Interviewer: The target is a bacterial HdeA/HdeB family protein: MKSKILTGLLLAAISLPAYTATVRMMGAGNVTCKEWTQLRTSMEYFSVGNWVLGFLSSTAWNTGKDILSAKKADTLFGAVDEFCSKETDQSIADAAVELADQLLDKASTQ

The starting binder is a nanobody: DVQLQASGGGSVQAGGSLRLSCVASQNVLSFLFLGWYRQVPGSQRERVALIAGGRIIYAGSVEGRFTISRDNAKNSIYLQMNNLKPEDSAVYYCRATSRDAYWGQGTQVTVSS

Predicted structure:
Amino acid sequence: MKSKILTGLLLAAISLPAYTATVRMMGAGNVTCKEWTQLRTSMEYFSVGNWVLGFLSSTAWNTGKDILSAKKADTLFGAVDEFCSKETDQSIADAAVELADQLLDKASTQ
Amino acid sequence: DVQLQASGGGSVQAGGSLRLSCVASQNVLSFLFLGWYRQVPGSQRERVALIAGGRIIYAGSVEGRFTISRDNAKNSIYLQMNNLKPEDSAVYYCRATSRDAYWGQGTQVTVSS
Repeated sequence: MKSKILTGLLLAAISLPAYTATVRMMGAGNVTCKEWTQLRTSMEYFSVGNWVLGFLSSTAWNTGKDILSAKKADTLFGAVDEFCSKETDQSIADAAVELADQLLDKASTQ
Repeated sequence: DVQLQASGGGSVQAGGSLRLSCVASQNVLSFLFLGWYRQVPGSQRERVALIAGGRIIYAGSVEGRFTISRDNAKNSIYLQMNNLKPEDSAVYYCRATSRDAYWGQGTQVTVSS
């Protein structure tokens, strides 16, 4: 009595992301929060901090909202510190996005 | 003026799932940021998920369990919430940001142990 071996083709189910497609980002925005915290301690964060300031300046220009009025750079770096204390494995770009969103929200409630 | 209408909240047991929906009165492609925030009484609203162009950011506490998505044809954003925990209980607000920031009215999510 010969039984046929049923060879099933197992299709690997690729879980398609529900997100929009990612785009390339260049520069210090790829620095991790863990690295940022080390750079803050050693006082070597200026190039990474300037990436954040550039992102926020671009946000202000593109929206026409003066979200950086009366803000000091050190205050903005403190906001990055707060984000990174909660999200140690995320990037400086993630911190910059959240900070931009918060600043735009605050400007909208005026 | 932009209107955001959030829905899909409710009560579920721990381990359950919910899908939140938010319909915008204008094209969702016109916004810089789209997202979901949540608020427990006595606390500030906190980010759950944000779409910023081609980048998506999750709170670490929900990563792997929650998925934000966008349907441009329906001018909608969604939050699929799986493996819900009691600490996920909050009012959930959708948000859209451009020159101005807009909030939905919120939808209650309650997860019982």

Where do they meet?

Designer: Mainly along an acidic target helix carrying Asp94, Val97, Glu98, Asp101, Leu104 and Asp105, plus neighbouring loops. The binder uses all three CDRs and some framework, numbered sequentially along the chain. Every structure and binding effect here is a computed estimate that awaits experimental confirmation.

Interviewer: What is the impact of Y58E+R99N on binding strength?

Designer: Predicted strength falls sharply. In the starting binder, CDR2's Tyr58 makes a backbone hydrogen bond to target Gln90, and CDR3's Arg99 bonds to the backbone of target Thr63. The mutant has no reliable placement, so I cannot say which substitution is responsible.

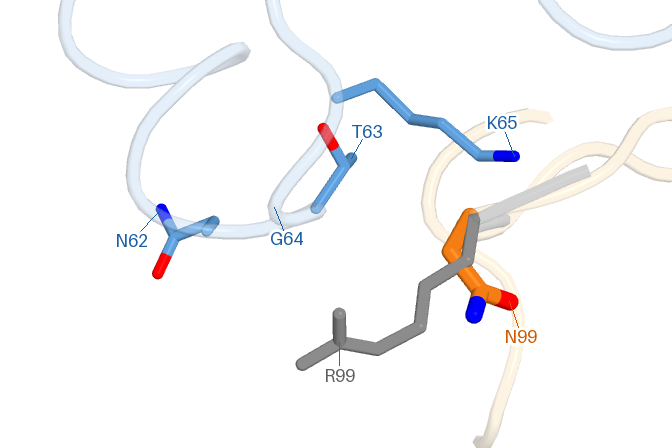
R99N near target Thr63 and Lys65, with the old side chain gray, the new one orange and target residues blue. Each close-up shows one of several predicted models, with close polar atoms joined by dashes; the description keeps to bonds found in a majority of the models.

Interviewer: How do you rate L29D+G53R?

Designer: Beneficial, by prediction, and it becomes the incumbent, the design to beat. Position 29 in CDR1 has no lasting target contact either way. In CDR2, Gly53 grazes target Thr20, while Arg53 only brushes Ala21, Thr22 and Val23. Binder Ile57 gains contact with target Phe83, and binder Arg95 loses packing against Asp101. These shifts don't clearly explain the gain.

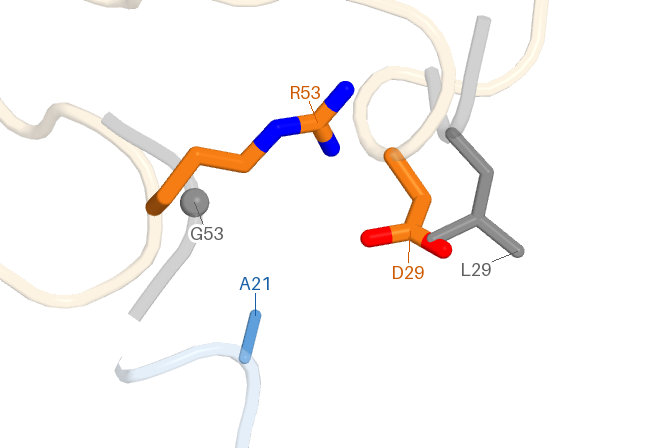
G53R and L29D, with target Ala21.

Interviewer: Does F33Q+Y58I make the binder stick better?

Designer: No, predicted binding is much worse. Binder Phe33, in CDR1, covers target Val97, Ala100, Asp101 and Leu104, whereas Tyr58 now only skims Glu87 and Gln90. The mutant cannot be placed with confidence. Polar glutamine on that largely hydrophobic patch is my suspect, though it isn't tested alone.

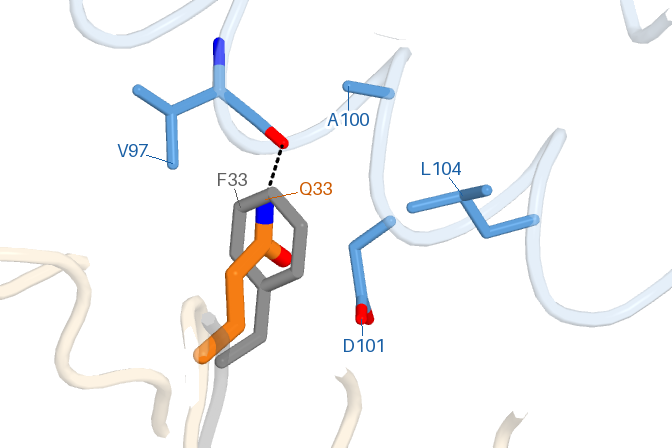
F33Q beside target Val97, Ala100, Asp101 and Leu104.

Interviewer: Which direction does binding move with R55F+I57K?

Designer: Steeply downward in the prediction. In the incumbent's CDR2, Arg55 forms a salt bridge with target Asp94 and touches Met25, while Ile57 rests on Phe83, Asp94 and Val97. Phenylalanine cannot keep the bridge, and lysine brings charge to a mostly nonpolar spot. Either might explain why no clear pose emerges.

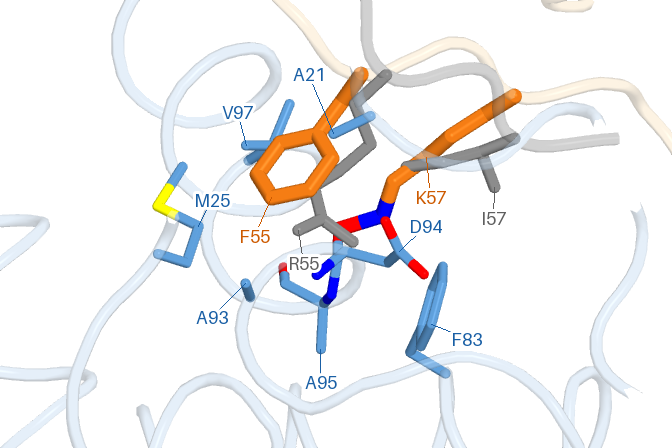
R55F and I57K near target Met25, Phe83, Asp94 and Val97.

Interviewer: What effect does A52T+Y58F have on binding strength?

Designer: Computed strength decreases. In CDR2, Thr52 presses on target Val97, which alanine only grazed, and Phe58 makes a backbone bond to Gln90. Binder Arg55 also reaches target Ala93. But binder Ile57 and Trp103 lose their packing on target Phe83 and Asp105 respectively, so the local gains may come at the expense of the wider fit.

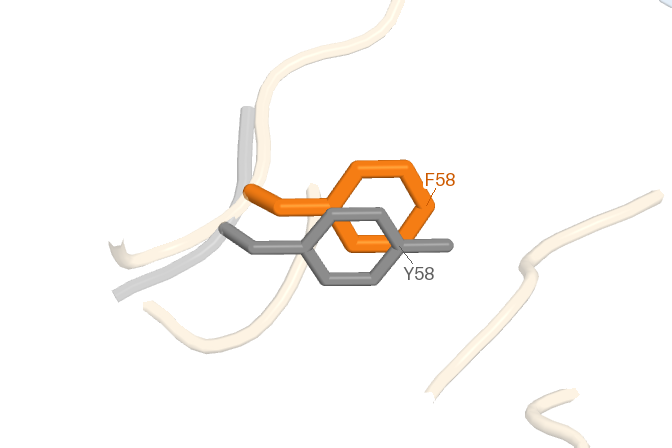
Y58F, with no target residue close enough to draw.

Interviewer: What is your rating of G54I+R99K?

Designer: Neutral, as modelled, so the incumbent stays. In CDR2, Ile54 lies against target Val23, where glycine just brushed Ala21 and Thr22. Lys99 touches target Lys65 as arginine did, and is still a positive residue beside another. The Ile57 and Trp103 packing is lost again, perhaps offsetting the new hydrophobic contact.

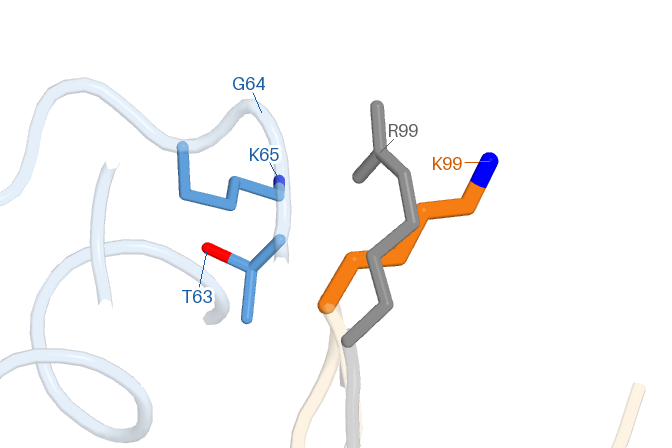
R99K beside target Thr63, Gly64 and Lys65.

Interviewer: Does R99K+A101R improve binding?

Designer: No, it is predicted to weaken it. Lys99 now touches target Thr63 and makes a backbone bond to Lys65. In CDR3, binder Ala101 sits on target Asp105, its backbone bonded to Ser108. Arg101 trades that bond for packing on Ser108 and a salt bridge to Asp105, while framework Trp103 loses both its hydrogen bond and its packing with Asp105. The arginine may be displacing a useful partner.

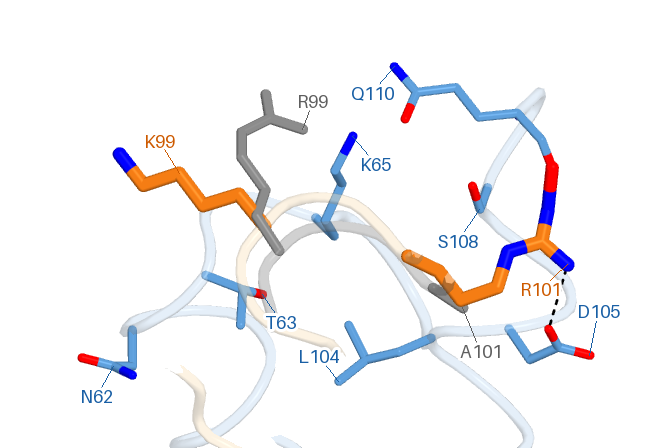
R99K and A101R near target Thr63, Lys65, Asp105 and Ser108.

Interviewer: Which way does A52P+R53T take binding?

Designer: Far downward, by prediction. Both CDR2 residues touch the target only lightly, Ala52 at Val97 and Arg53 around Ala21, and the mutant has no dependable pose. Lost contacts explain little here. Proline may distort the loop, since it restricts the backbone and removes an amide hydrogen.

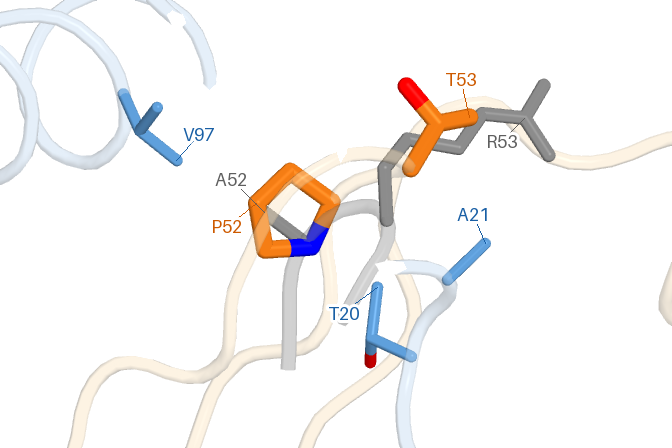
R53T and A52P, with target Thr20, Ala21 and Val97.

Interviewer: Identify the impact of L50P+Y58G.

Designer: Predicted binding strength drops a long way. Binder Leu50, at the start of CDR2, leans on target Asp101, while Tyr58 contributes little direct contact. No convincing complex emerges. Rigid proline and flexible glycine both tend to destabilize beta strands, so the support for CDR2 may suffer.

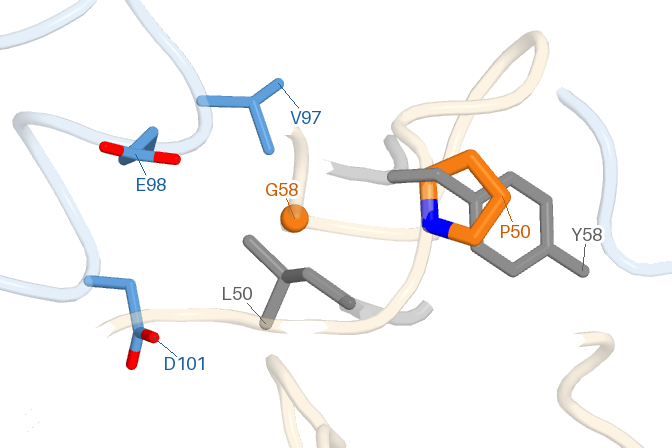
L50P and Y58G laid onto the earlier design's pose, with target Val97, Glu98 and Asp101.

Interviewer: Rate G54A+R95Y as a modification.

Designer: Very harmful, according to the prediction. Gly54 only skims target Ala21 and Thr22, but CDR3's Arg95 forms salt bridges with target Asp101 and Asp105. The mutant's placement is uncertain. A bulky tyrosine may fit poorly against those acids, though I can't exclude an effect of the alanine.

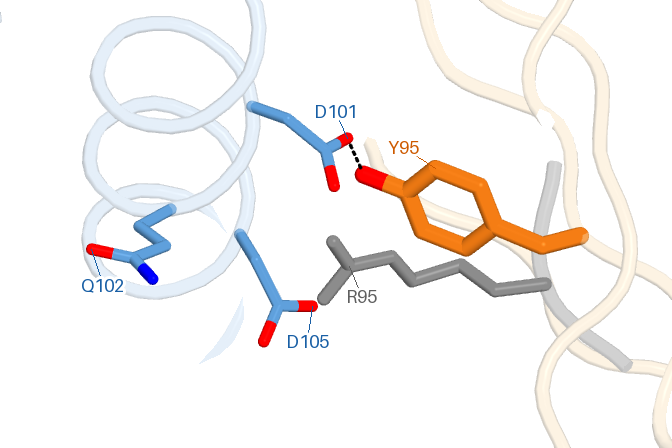
R95Y beside target Asp101, Gln102 and Asp105.

Interviewer: Does the binder hold on better with R95H+D100E?

Designer: Yes, predicted binding improves, and this is the new incumbent. His95 gives up both salt bridges but hydrogen-bonds to target Asp101 and packs against it. In CDR3, Glu100 keeps aspartate's bridge to target Lys65 and adds hydrogen bonds to Ser108 and Thr109, plus contact with Gln110. Its extra methylene plausibly supplies the reach. Binder Tyr102 also meets Gln110 and Arg99 bonds to the target's Gly64 backbone, although Ile57 leaves Phe83. The credit belongs to the pair.

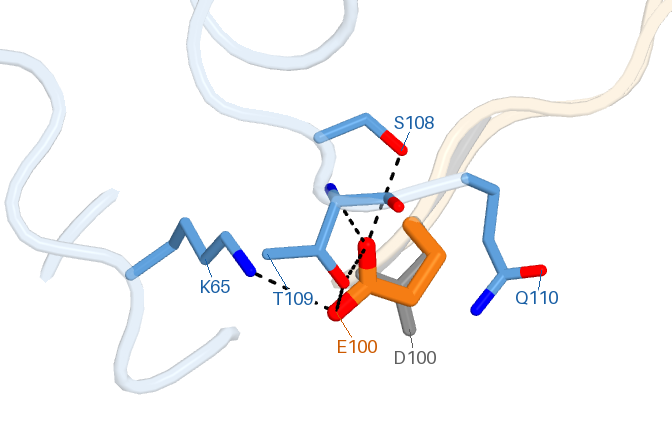
D100E with target Lys65, Ser108, Thr109 and Gln110.

Interviewer: Where does binding go with H95R+E100G?

Designer: Sharply down, as computed. Arg95 recovers its bridges to target Asp101 and Asp105, but Gly100 merely grazes Ser108, losing the Lys65 bridge and the hydrogen bonds to the target's tail. Binder Arg99 also shifts away from Gly64 and Lys65. Since earlier incumbents tolerate Arg95, I infer that losing the acid at 100 is the larger cost.

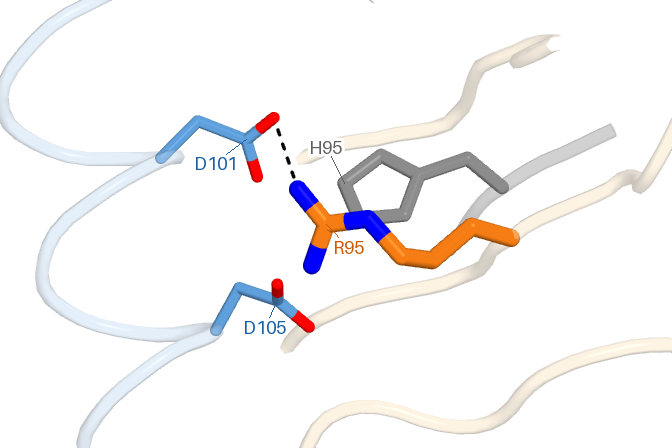
H95R beside target Asp101 and Asp105.

Interviewer: What does R99I+A101K do to binding strength?

Designer: It greatly reduces it in the prediction. The incumbent's Arg99 bonds to the backbone of target Thr63 and Gly64, which an isoleucine side chain cannot do. Lysine at 101 puts a long chain where alanine fits against target Asp105, possibly crowding it. With no trustworthy pose, both explanations remain guesses.

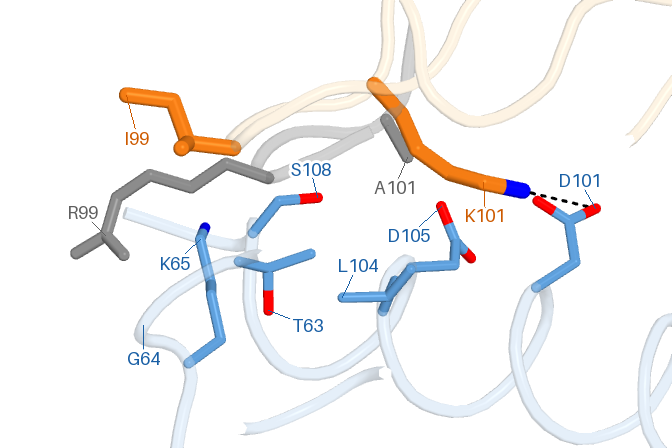
A101K and R99I near target Thr63, Gly64, Lys65 and Asp105.

Interviewer: How would you judge F33W+L50Q?

Designer: Strongly harmful, as modelled. Binder Phe33 and Leu50 both lie against target Asp101, with Phe33 spanning the hydrophobic residues around it. The mutant finds no settled position. Tryptophan may be too large for that space, or glutamine too polar to replace leucine.

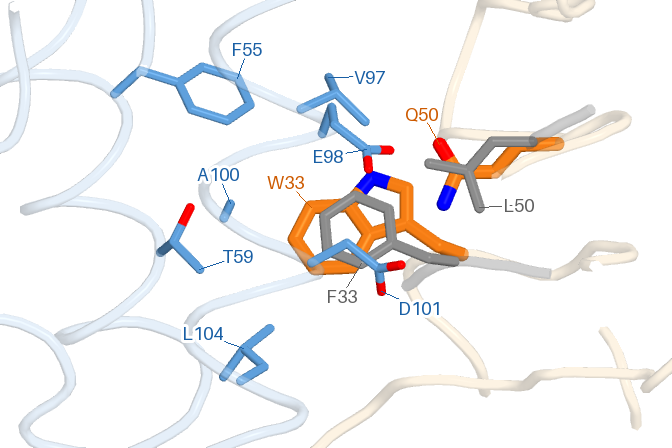
F33W and L50Q near target Val97, Ala100, Asp101 and Leu104.

Interviewer: Is the binder any stickier with I57R+E100N?

Designer: No, it is predicted to bind far less well. Ile57 rests on target Asp94 and Val97, and Glu100 ties Lys65 to the target's tail. Arginine could pair with Asp94 in principle, but it sacrifices compact hydrophobic packing, and shorter, neutral asparagine cannot form a salt bridge. No firm pose is available to separate these effects.

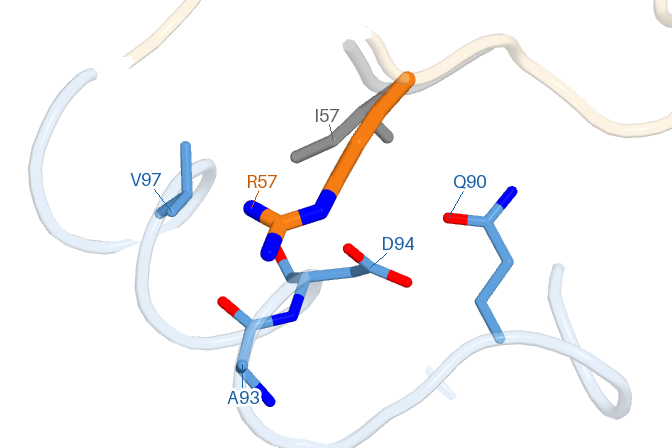
I57R laid onto the earlier design's pose, with target Gln90, Ala93, Asp94 and Val97.

Interviewer: Which direction does A52T+A101S move binding?

Designer: Downward, in the prediction. Ser101 keeps alanine's contacts and adds a hydrogen bond to target Asp105, and binder Gly54 gains a backbone bond with Val23. Thr52, however, only brushes target Val97, which Ala52 now sits against. The contacts don't fully explain the decline, though A52T is common to two weaker mutants.

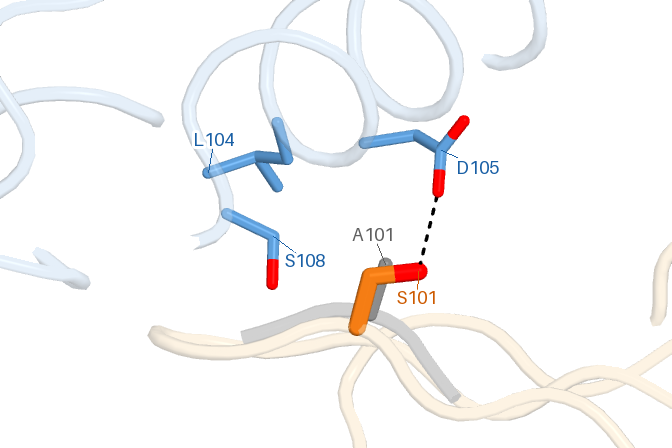
A101S beside target Leu104, Asp105 and Ser108.

Interviewer: What is the impact of I57H+Y58N?

Designer: Computed binding strength falls heavily, and the pose is unresolved. Tyr58's bond to target Gln90 in this incumbent uses its backbone, which asparagine could also offer. Histidine, like lysine and arginine, is more polar than the isoleucine lying on target Val97. That makes position 57 my suspect, although it never changes alone.

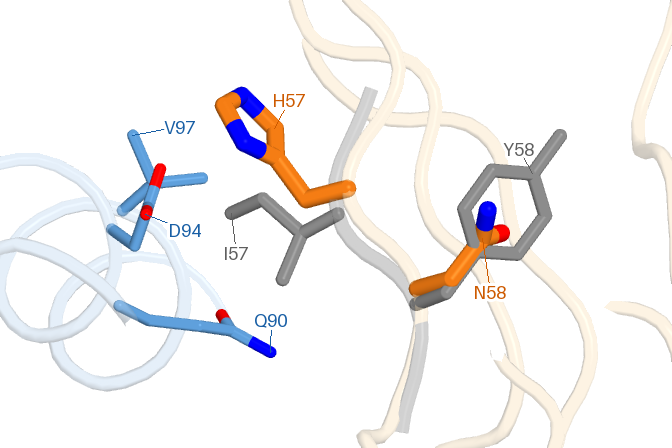
I57H and Y58N laid onto the earlier design's pose, with target Gln90, Asp94 and Val97.

Interviewer: How do you rate Y58E+R99N on this incumbent?

Designer: Beneficial, by prediction, and it takes over as incumbent. Glu58 keeps the backbone bond to target Gln90. Asn99 gives up arginine's bonds to the target backbone but nestles against Thr63 and Lys65, removing a positive charge beside that lysine. Binder Ile57 regains target Phe83, while Ala52 loses its packing on Val97. The same pair fares very badly in the starting design, so charge relief cannot be the whole story. Perhaps the interface around Glu100 now makes Arg99's bonds dispensable.

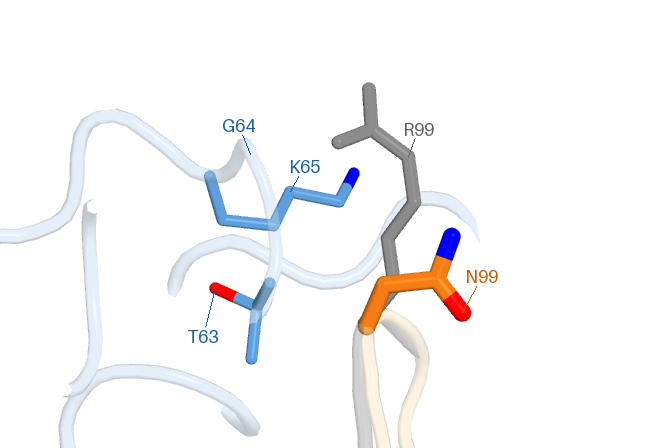
R99N beside target Thr63, Gly64 and Lys65.

Interviewer: Does F33L+R55K give tighter binding?

Designer: No, predicted binding is far weaker, with no credible pose. Both substitutions look conservative, but leucine offers less surface than Phe33 to the target's Val97 and Leu104 patch, and lysine may not reproduce Arg55's salt bridge geometry with Asp94. Either could be responsible.

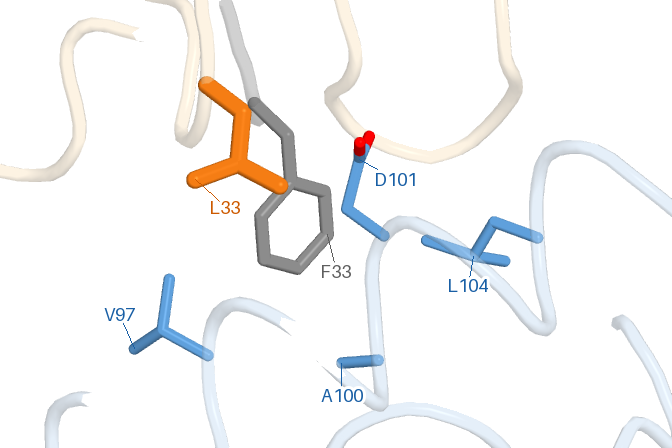
F33L beside target Val97, Ala100, Asp101 and Leu104.

Interviewer: Which design comes out best overall?

Designer: The one carrying L29D+G53R+Y58E+R95H+R99N+D100E, which has a confidently modelled interface and is predicted to bind far better than the start: DVQLQASGGGSVQAGGSLRLSCVASQNVDSFLFLGWYRQVPGSQRERVALIARGRIIEAGSVEGRFTISRDNAKNSIYLQMNNLKPEDSAVYYCHATSNEAYWGQGTQVTVSS

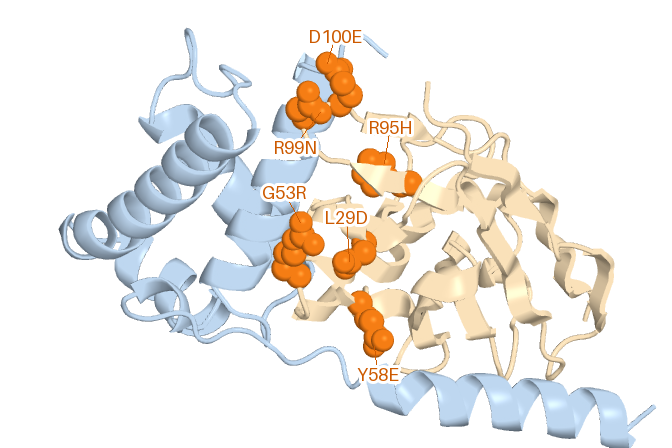
The whole final complex, with the target pale blue, the binder pale orange and side chains that differ from the start as orange spheres.

Interviewer: What does this target want from a binder?

Designer: The predictions favor hydrophobic cover for the exposed face of its helix, with binder Phe33 over target Val97 and Leu104, Ile57 against Phe83 and Val97, and Leu50 alongside. They favor polar partners for its acids. Binder Tyr37, His95 and Thr97 hydrogen-bond to target Asp101, Trp103 bonds to Asp105, Arg55 pairs with Asp94, and Arg47 pairs with Glu87 and Glu98. Near target Lys65 and the tail, they favor a long acidic side chain at binder position 100, with neutral asparagine at 99 suiting the improved background.

They disfavor mutants that replace Phe33 or Arg55, make position 57 polar, put proline in CDR2, enlarge Ala52 or Ala101, or remove the acid at 100. Because substitutions come in pairs, each of those warnings is an inference. An added salt bridge or hydrogen bond does not guarantee better predicted binding, so judge it by what happens to the surrounding contacts.